# Tuning a minibinder against a phage head-tail adapter protein

The starting design is a 90-residue minibinder that lays a β-sheet against a phage head-tail adapter protein from Paenibacillaceae.

Target sequence: MRLYNFARLIKKYSVPCQHITREPGHYDDDGIWREPQDVTRDTMAAILPVPERTLYESGGRYTTADRLIISLEAYPMHSHIVYRGKKYRIEEETDFSEYADFHQYLAKQVDTGGESGVEAGD

Starting binder: DNMYALEVRGGSGKLVLTLLAIGFEKKDKYDMIIMVKIGKEVSGASVENVSEKAAKEAIKYMEKLAKENDKSKSPKDLLKKIIKEIKKNN

The two are predicted to dock like this:
Amino acid sequence: MRLYNFARLIKKYSVPCQHITREPGHYDDDGIWREPQDVTRDTMAAILPVPERTLYESGGRYTTADRLIISLEAYPMHSHIVYRGKKYRIEEETDFSEYADFHQYLAKQVDTGGESGVEAGD
Amino acid sequence: DNMYALEVRGGSGKLVLTLLAIGFEKKDKYDMIIMVKIGKEVSGASVENVSEKAAKEAIKYMEKLAKENDKSKSPKDLLKKIIKEIKKNN
């Protein structure tokens, strides 16, 4: 049937983490606008360093703070994985998802807060 | 525990050769996933208990295959070559 089943190996190296998606804003049953909100759920993924070749070839787009994520579940682009207090945004998917029982993503760490005035909101 | 990943592409345009190796290290050994894709044709396998030397040599060999791409075989044939190289060096 399937010549390459990787689920057992991927599960062996997967760790518990959280997956965050953003539900868009919508009008509820009463016609009231409800703001977009984050939805968090449990998931399992293998979380690996970005390969050195990818770091070099990316021209600085990826750093050692970023991660390669392997999962038996599909994650939407721009959704987030949280692991050990660090947040990673899904940026790219490799092209094997149509042909294998796993998905591979490059994800950028986004918990630095360098682009927002977070401190001003205290 | 170290983990290892590689993705290399050879060729361009509509028939791109893509070689993937994912290595999970446990106690100086690697459990590896190897996949080869050309267009929509894919072949893959796992190889367990691969020495660090054999894993590194396999990566070098896969990079060589990606660059040489002018006599590409089917993904299945390339996968067999990669697995033979792993076992040869293991």

The binder's third strand sets Ile33 and Met35 against the target's Phe6 and Phe102, flanked by salt bridges from binder Asp31 and Lys37. The other strands and nearby loops add mostly nonpolar contacts, and a helix reaches target Arg53. All structures and binding effects described here, however believable, are computed rather than measured.

Each variant is made from the baseline, the best design so far, and compared with it. Replaced residues always belong to the binder.

## Met32→Lys/Lys40→Arg

Met32, on the third strand, grazes target Leu9, and loop residue Lys40 grazes target Tyr99. What comes of replacing both?

The variant ranks far worse and cannot be placed reliably on the target. A charge at position 32 may disturb the binder's fold, but neither replacement is tested alone.

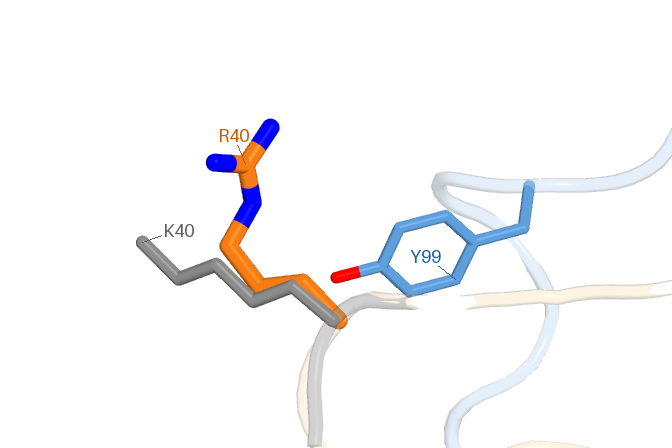
Lys40→Arg near target Tyr99, overlaid on the baseline pose, with the old side chain gray, the new one orange and the target blue. The close-ups each come from a single predicted structure, whose polar contacts are dashed; the description keeps to bonds found in a majority of the models.

## Asp31→Tyr

Asp31, on the third strand, rests against target Leu9 and Tyr13, hydrogen-bonds to the latter and forms a salt bridge with target Lys12. How does tyrosine compare?

It is computed to be highly unfavorable, and no dependable pose emerges. Tyrosine cannot form the salt bridge, and its ring probably crowds the site.

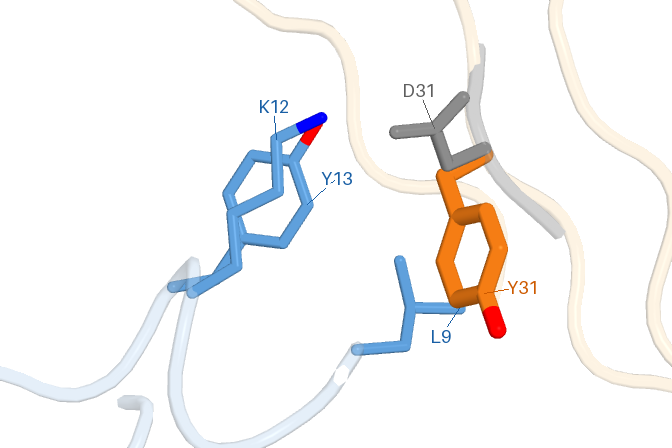
Asp31→Tyr overlaid on the baseline pose, with target Leu9, Lys12 and Tyr13.

## Tyr4→Met/Lys37→Pro

The binder's Tyr4, on the first strand, makes no lasting target contact. Lys37, on the third, pairs with target Asp95 and lies along Phe96 and Tyr99. What do methionine and proline do here?

Together they rank far worse, leaving the pose uncertain. Proline is the likelier cause, since it removes both a charge and a backbone NH useful for strand pairing, though it is not tested separately.

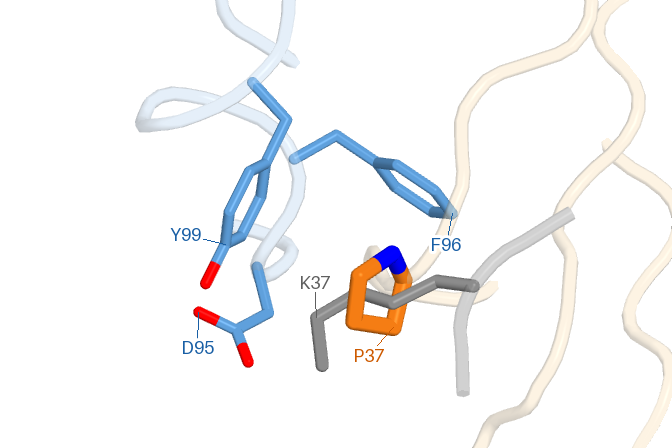
Lys37→Pro overlaid on the baseline pose, with target Asp95, Phe96 and Tyr99.

## Val42→Ile

Val42, on the fourth strand, makes a backbone hydrogen bond to target Tyr4 and touches target Phe96 and Tyr99. What difference does an extra carbon make?

Isoleucine ranks worse. It keeps only the Tyr99 contact, and binder Ile33 loses target Phe102. The added bulk may nudge the sheet away from the target.

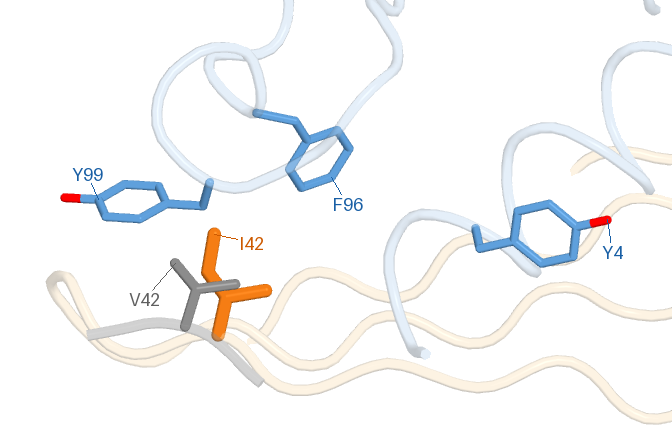
Val42→Ile with target Tyr4, Phe96 and Tyr99.

## Glu63→Leu

Glu63, on the first helix, forms a salt bridge with target Arg53. How does an uncharged leucine fare?

The ranking is essentially unchanged, so the baseline stays. Leucine only brushes Arg53, and binder Met35 loses target Phe102. The salt bridge seems to add little, as is common when water competes for the charges.

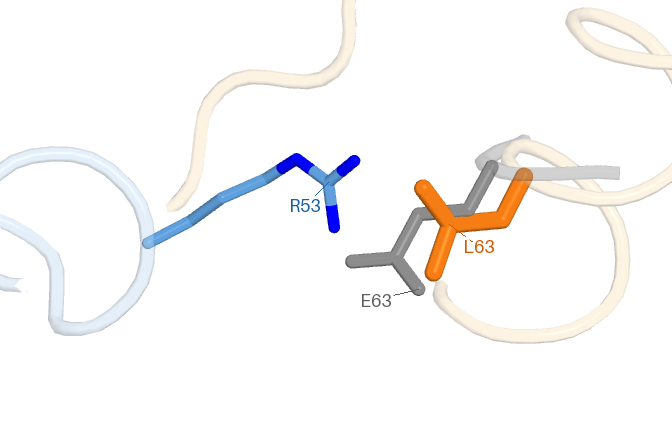
Glu63→Leu beside target Arg53.

## Ile33→Val/Met35→Leu

Both third-strand residues touch target Phe6 and Phe102. Ile33 also meets target Leu9 and Ile10, and Met35 meets target Phe96 and Ala100. What happens with shorter side chains?

The pair ranks about level with the baseline and is not kept. Val33 gives up Ile10, while Leu35 gives up Ala100 and Phe102. Both remain nonpolar and in contact with Phe6, which may be enough to hold the ranking.

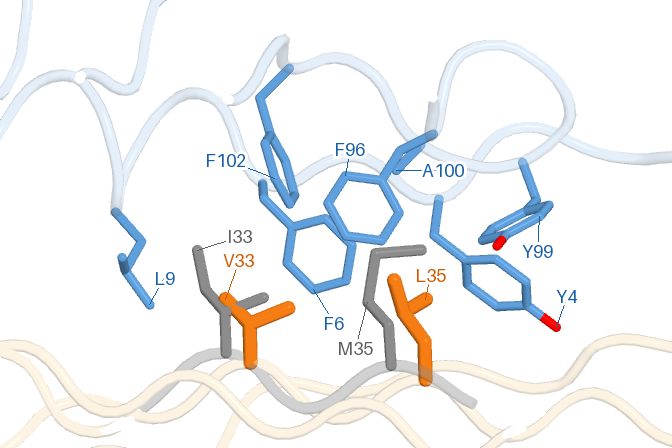
Ile33→Val/Met35→Leu with target Phe6, Leu9, Phe96 and Phe102.

## Glu7→Leu/Met35→Phe

Glu7, on the first strand, skims target Arg53, Thr94 and Gln104. Met35 sits among target Phe6, Phe96, Ala100 and Phe102. How do leucine and phenylalanine rank?

They rank better, and this variant becomes the baseline. Phe35 keeps methionine's partners and adds target Tyr4 and Tyr99, while Leu7 merely skims Arg53. The ring plausibly fills an aromatic pocket, although this variant cannot divide the credit between the replacements.

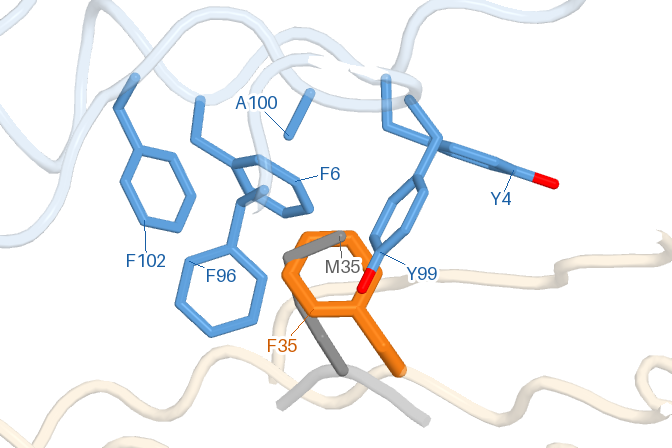
Met35→Phe among target Tyr4, Phe6, Phe96, Tyr99, Ala100 and Phe102.

## Phe35→Val

Phe35 now contacts target Tyr4, Phe6, Phe96, Tyr99, Ala100 and Phe102. What is the effect of valine, a residue common in strands?

It is computed to be unfavorable. Val35 reaches only Tyr99, suggesting that nonpolar character is insufficient here without the length to enter the pocket.

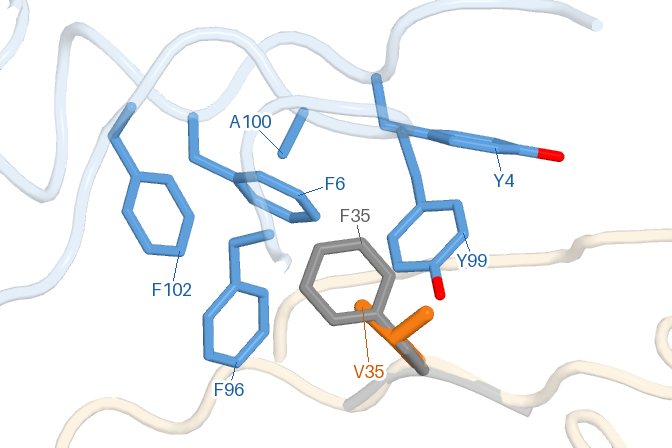
Phe35→Val with target Phe6, Phe96, Tyr99 and Phe102.

## Tyr4→Ile/Phe35→Tyr

The binder's Tyr4 lightly touches target Pro51, and Phe35 occupies the aromatic pocket. What follows from isoleucine at the former and an added hydroxyl at the latter?

This variant ranks far worse, and the binder moves on the target. Ile4 has no stable contact, and Tyr35 retains only target Tyr99. Burying a hydroxyl without a hydrogen-bond partner may be costly, though Ile4 could contribute too.

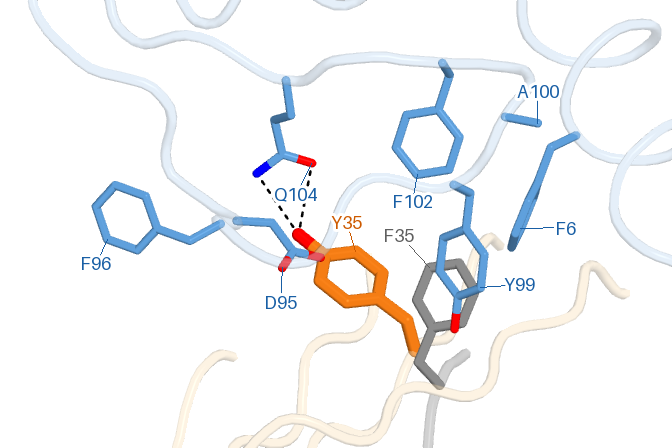
Phe35→Tyr with target Phe6, Phe96, Tyr99 and Phe102.

## Gly23→Ser

Gly23, on the second strand, makes glancing contact with target Tyr13. Does giving it a small side chain matter?

Serine ranks better and joins Leu7 and Phe35 in the baseline. Its own contact with Tyr13 stays faint, but neighboring binder Phe24 gains target Lys12. Serine is less flexible than glycine and may steady the strand and adjoining loop.

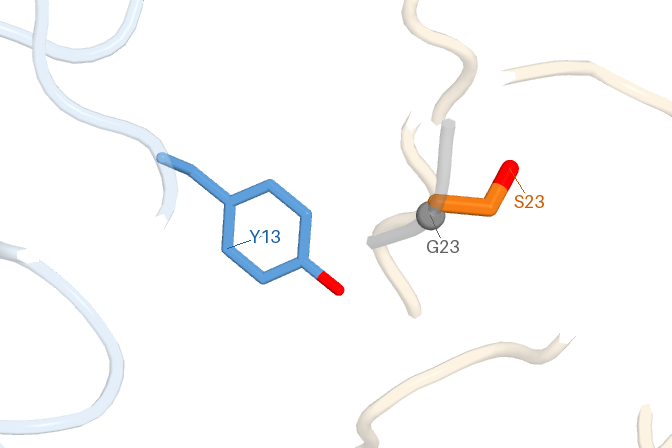
Gly23→Ser near target Tyr13.

## Leu7→Asp/Leu20→Met

In this baseline, Leu7 lies against target Pro51, and Leu20, on the second strand, against target Ile70. How do aspartate and methionine compare?

The combination is computed to be unfavorable. Asp7 holds no consistent contact, and Met20 moves to target Phe102. Binder Met3 trades target Tyr13 for Pro51 and Leu68, and binder Ala5 trades target Leu48 for Pro51. Losing leucine's nonpolar contact with Pro51 may explain part of the decline.

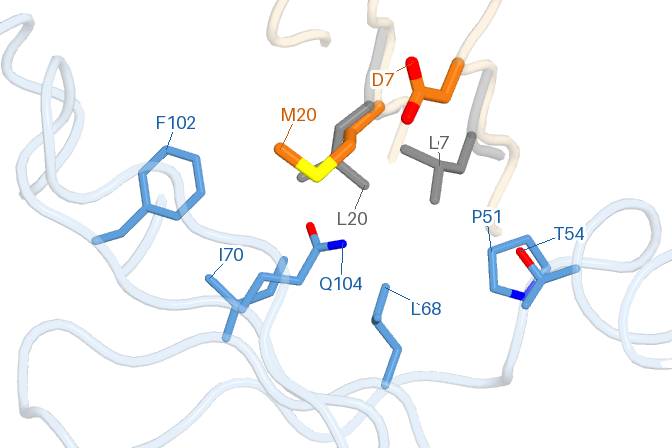
Leu7→Asp/Leu20→Met with target Pro51, Leu68, Ile70 and Phe102.

## Leu20→Phe

Leu20 meets Ile70 on a target strand. What does an aromatic ring do in its place?

Phenylalanine ranks worse. It still touches Ile70, and binder Gly44 gains a backbone hydrogen bond to target Tyr4, so the contacts do not explain the result.

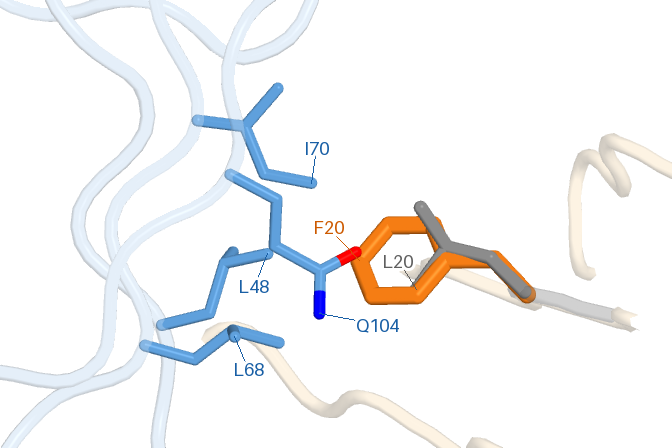
Leu20→Phe with target Leu48, Leu68, Ile70 and Gln104.

## Leu7→Lys

Leu7 rests on the ring of target Pro51. How does a long, positively charged side chain do?

The variant ranks worse. Lys7 finds no lasting partner, although binder Gly44 again bonds through the backbone to target Tyr4. Lysine probably prefers water to the nonpolar proline.

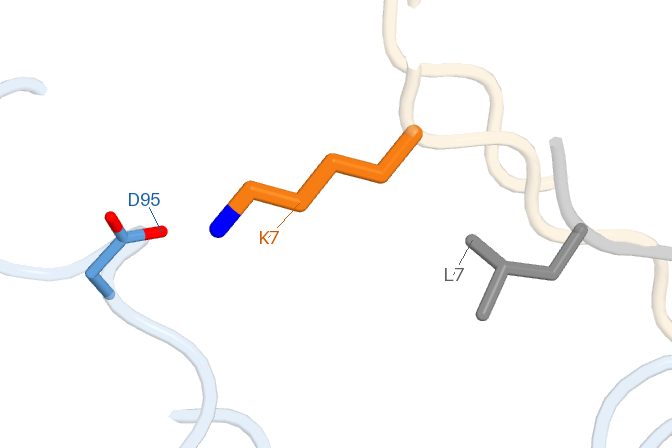
Leu7→Lys with target Asp95, the baseline binder overlaid on the variant's pose.

## Ala5→His

Ala5, on the first strand, sits against target Leu48. What changes with a larger, polar ring?

Histidine is computed to be unfavorable. It touches target Pro51 and hydrogen-bonds to target Gln104, but binder Leu7 loses Pro51. Binder Met3 swaps target Tyr13 for Leu68, and target Leu9 meets binder Glu48 instead of Ile33. Making room for the ring appears to cost more than the new bond returns.

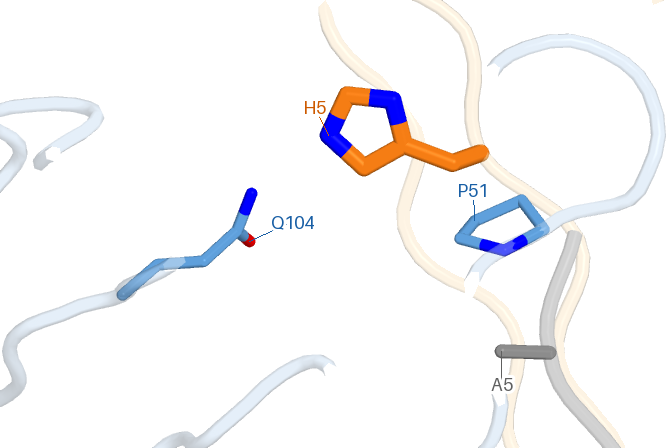
Ala5→His with target Pro51 and Gln104, the baseline binder overlaid on the variant's pose.

## Leu7→Glu

Leu7, which contacts target Pro51, was glutamate in the starting design. What happens when only this position reverts?

The reversion ranks worse, even though Glu7 touches Pro51, hydrogen-bonds to target Gln104 and comes with the bond from binder Gly44 to target Tyr4. Leucine therefore contributes in its own right, perhaps because stripping water from a charge beside Pro51 is costly.

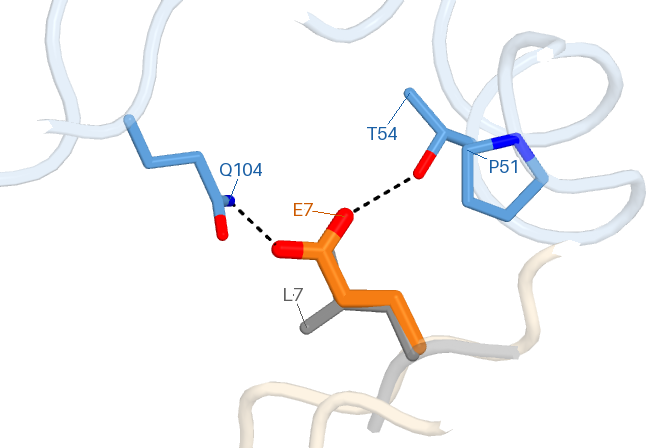
Leu7→Glu with target Pro51, Thr54 and Gln104.

## Phe24→Lys/Ile33→Leu

Loop residue Phe24 covers target Lys12 and Tyr13, while Ile33 touches target Phe6, Leu9 and Phe102. Where do lysine and leucine leave the design?

It ranks far worse. Lys24 keeps Tyr13 and hydrogen-bonds to the backbone of Lys12, Leu33 loses Leu9, and binder Gly44 bonds to target Tyr4. A like charge near Lys12 and looser packing at position 33 could each be responsible.

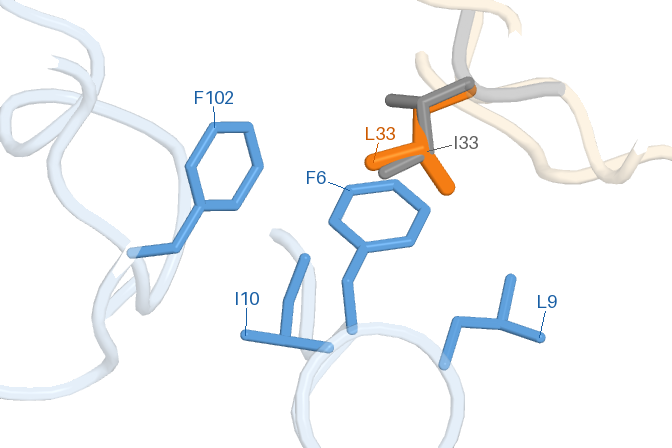
Ile33→Leu with target Phe6, Leu9, Ile10 and Phe102.

## Thr18→Gly/Phe35→Trp

Thr18, on the second strand, leans on target Phe96, part of the pocket around Phe35. What results from removing one side chain and enlarging the other?

The pair is computed to be strongly unfavorable. Gly18 loses contact, and Trp35 keeps only target Tyr99 and Phe102, while binder Glu48 gains target Leu9. Tryptophan may be too large and glycine may loosen the strand, but their effects cannot be separated.

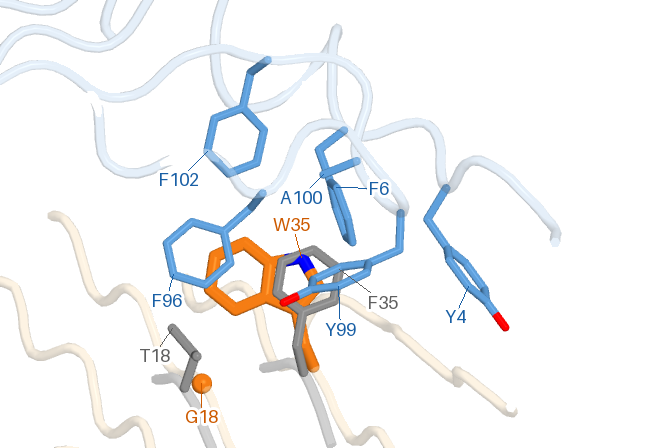
Thr18→Gly/Phe35→Trp with target Phe6, Phe96, Tyr99 and Phe102.

## Glu7→Leu/Gly23→Ser/Met35→Phe

The best design overall carries these three replacements. It ranks far better than the start, and its interface is predicted with confidence.

Final binder: DNMYALLVRGGSGKLVLTLLAISFEKKDKYDMIIFVKIGKEVSGASVENVSEKAAKEAIKYMEKLAKENDKSKSPKDLLKKIIKEIKKNN

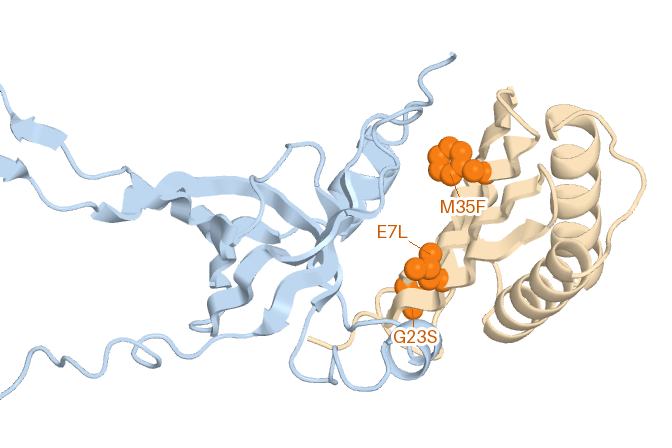
The final complex, with the target pale blue, the binder pale orange and side chains that differ from the start as orange spheres.

## What this target wants from a binder

The predictions favor a nonpolar sheet face with phenylalanine at binder position 35, fitted among target Tyr4, Phe6, Phe96, Tyr99, Ala100 and Phe102. Valine ranks worse there, and the paired replacements containing tyrosine or tryptophan rank far worse.

Around that center, they favor binder Leu7 against target Pro51, Leu20 against target Ile70, and Ile33 against target Phe6, Leu9 and Phe102. Near target Lys12 and Tyr13, the best-ranked arrangement has an acidic Asp31 and an aromatic Phe24 on the binder, with serine preferred to glycine at position 23. The salt bridge from binder Glu63 appears dispensable.

The predictions disfavor charge at binder position 7 and extra bulk at positions 5, 20 and 42. Less directly, they argue against introducing proline or glycine into the strands. Several variants gain hydrogen bonds and still rank worse, so close nonpolar fit looks like the better guide to predicted binding on this surface.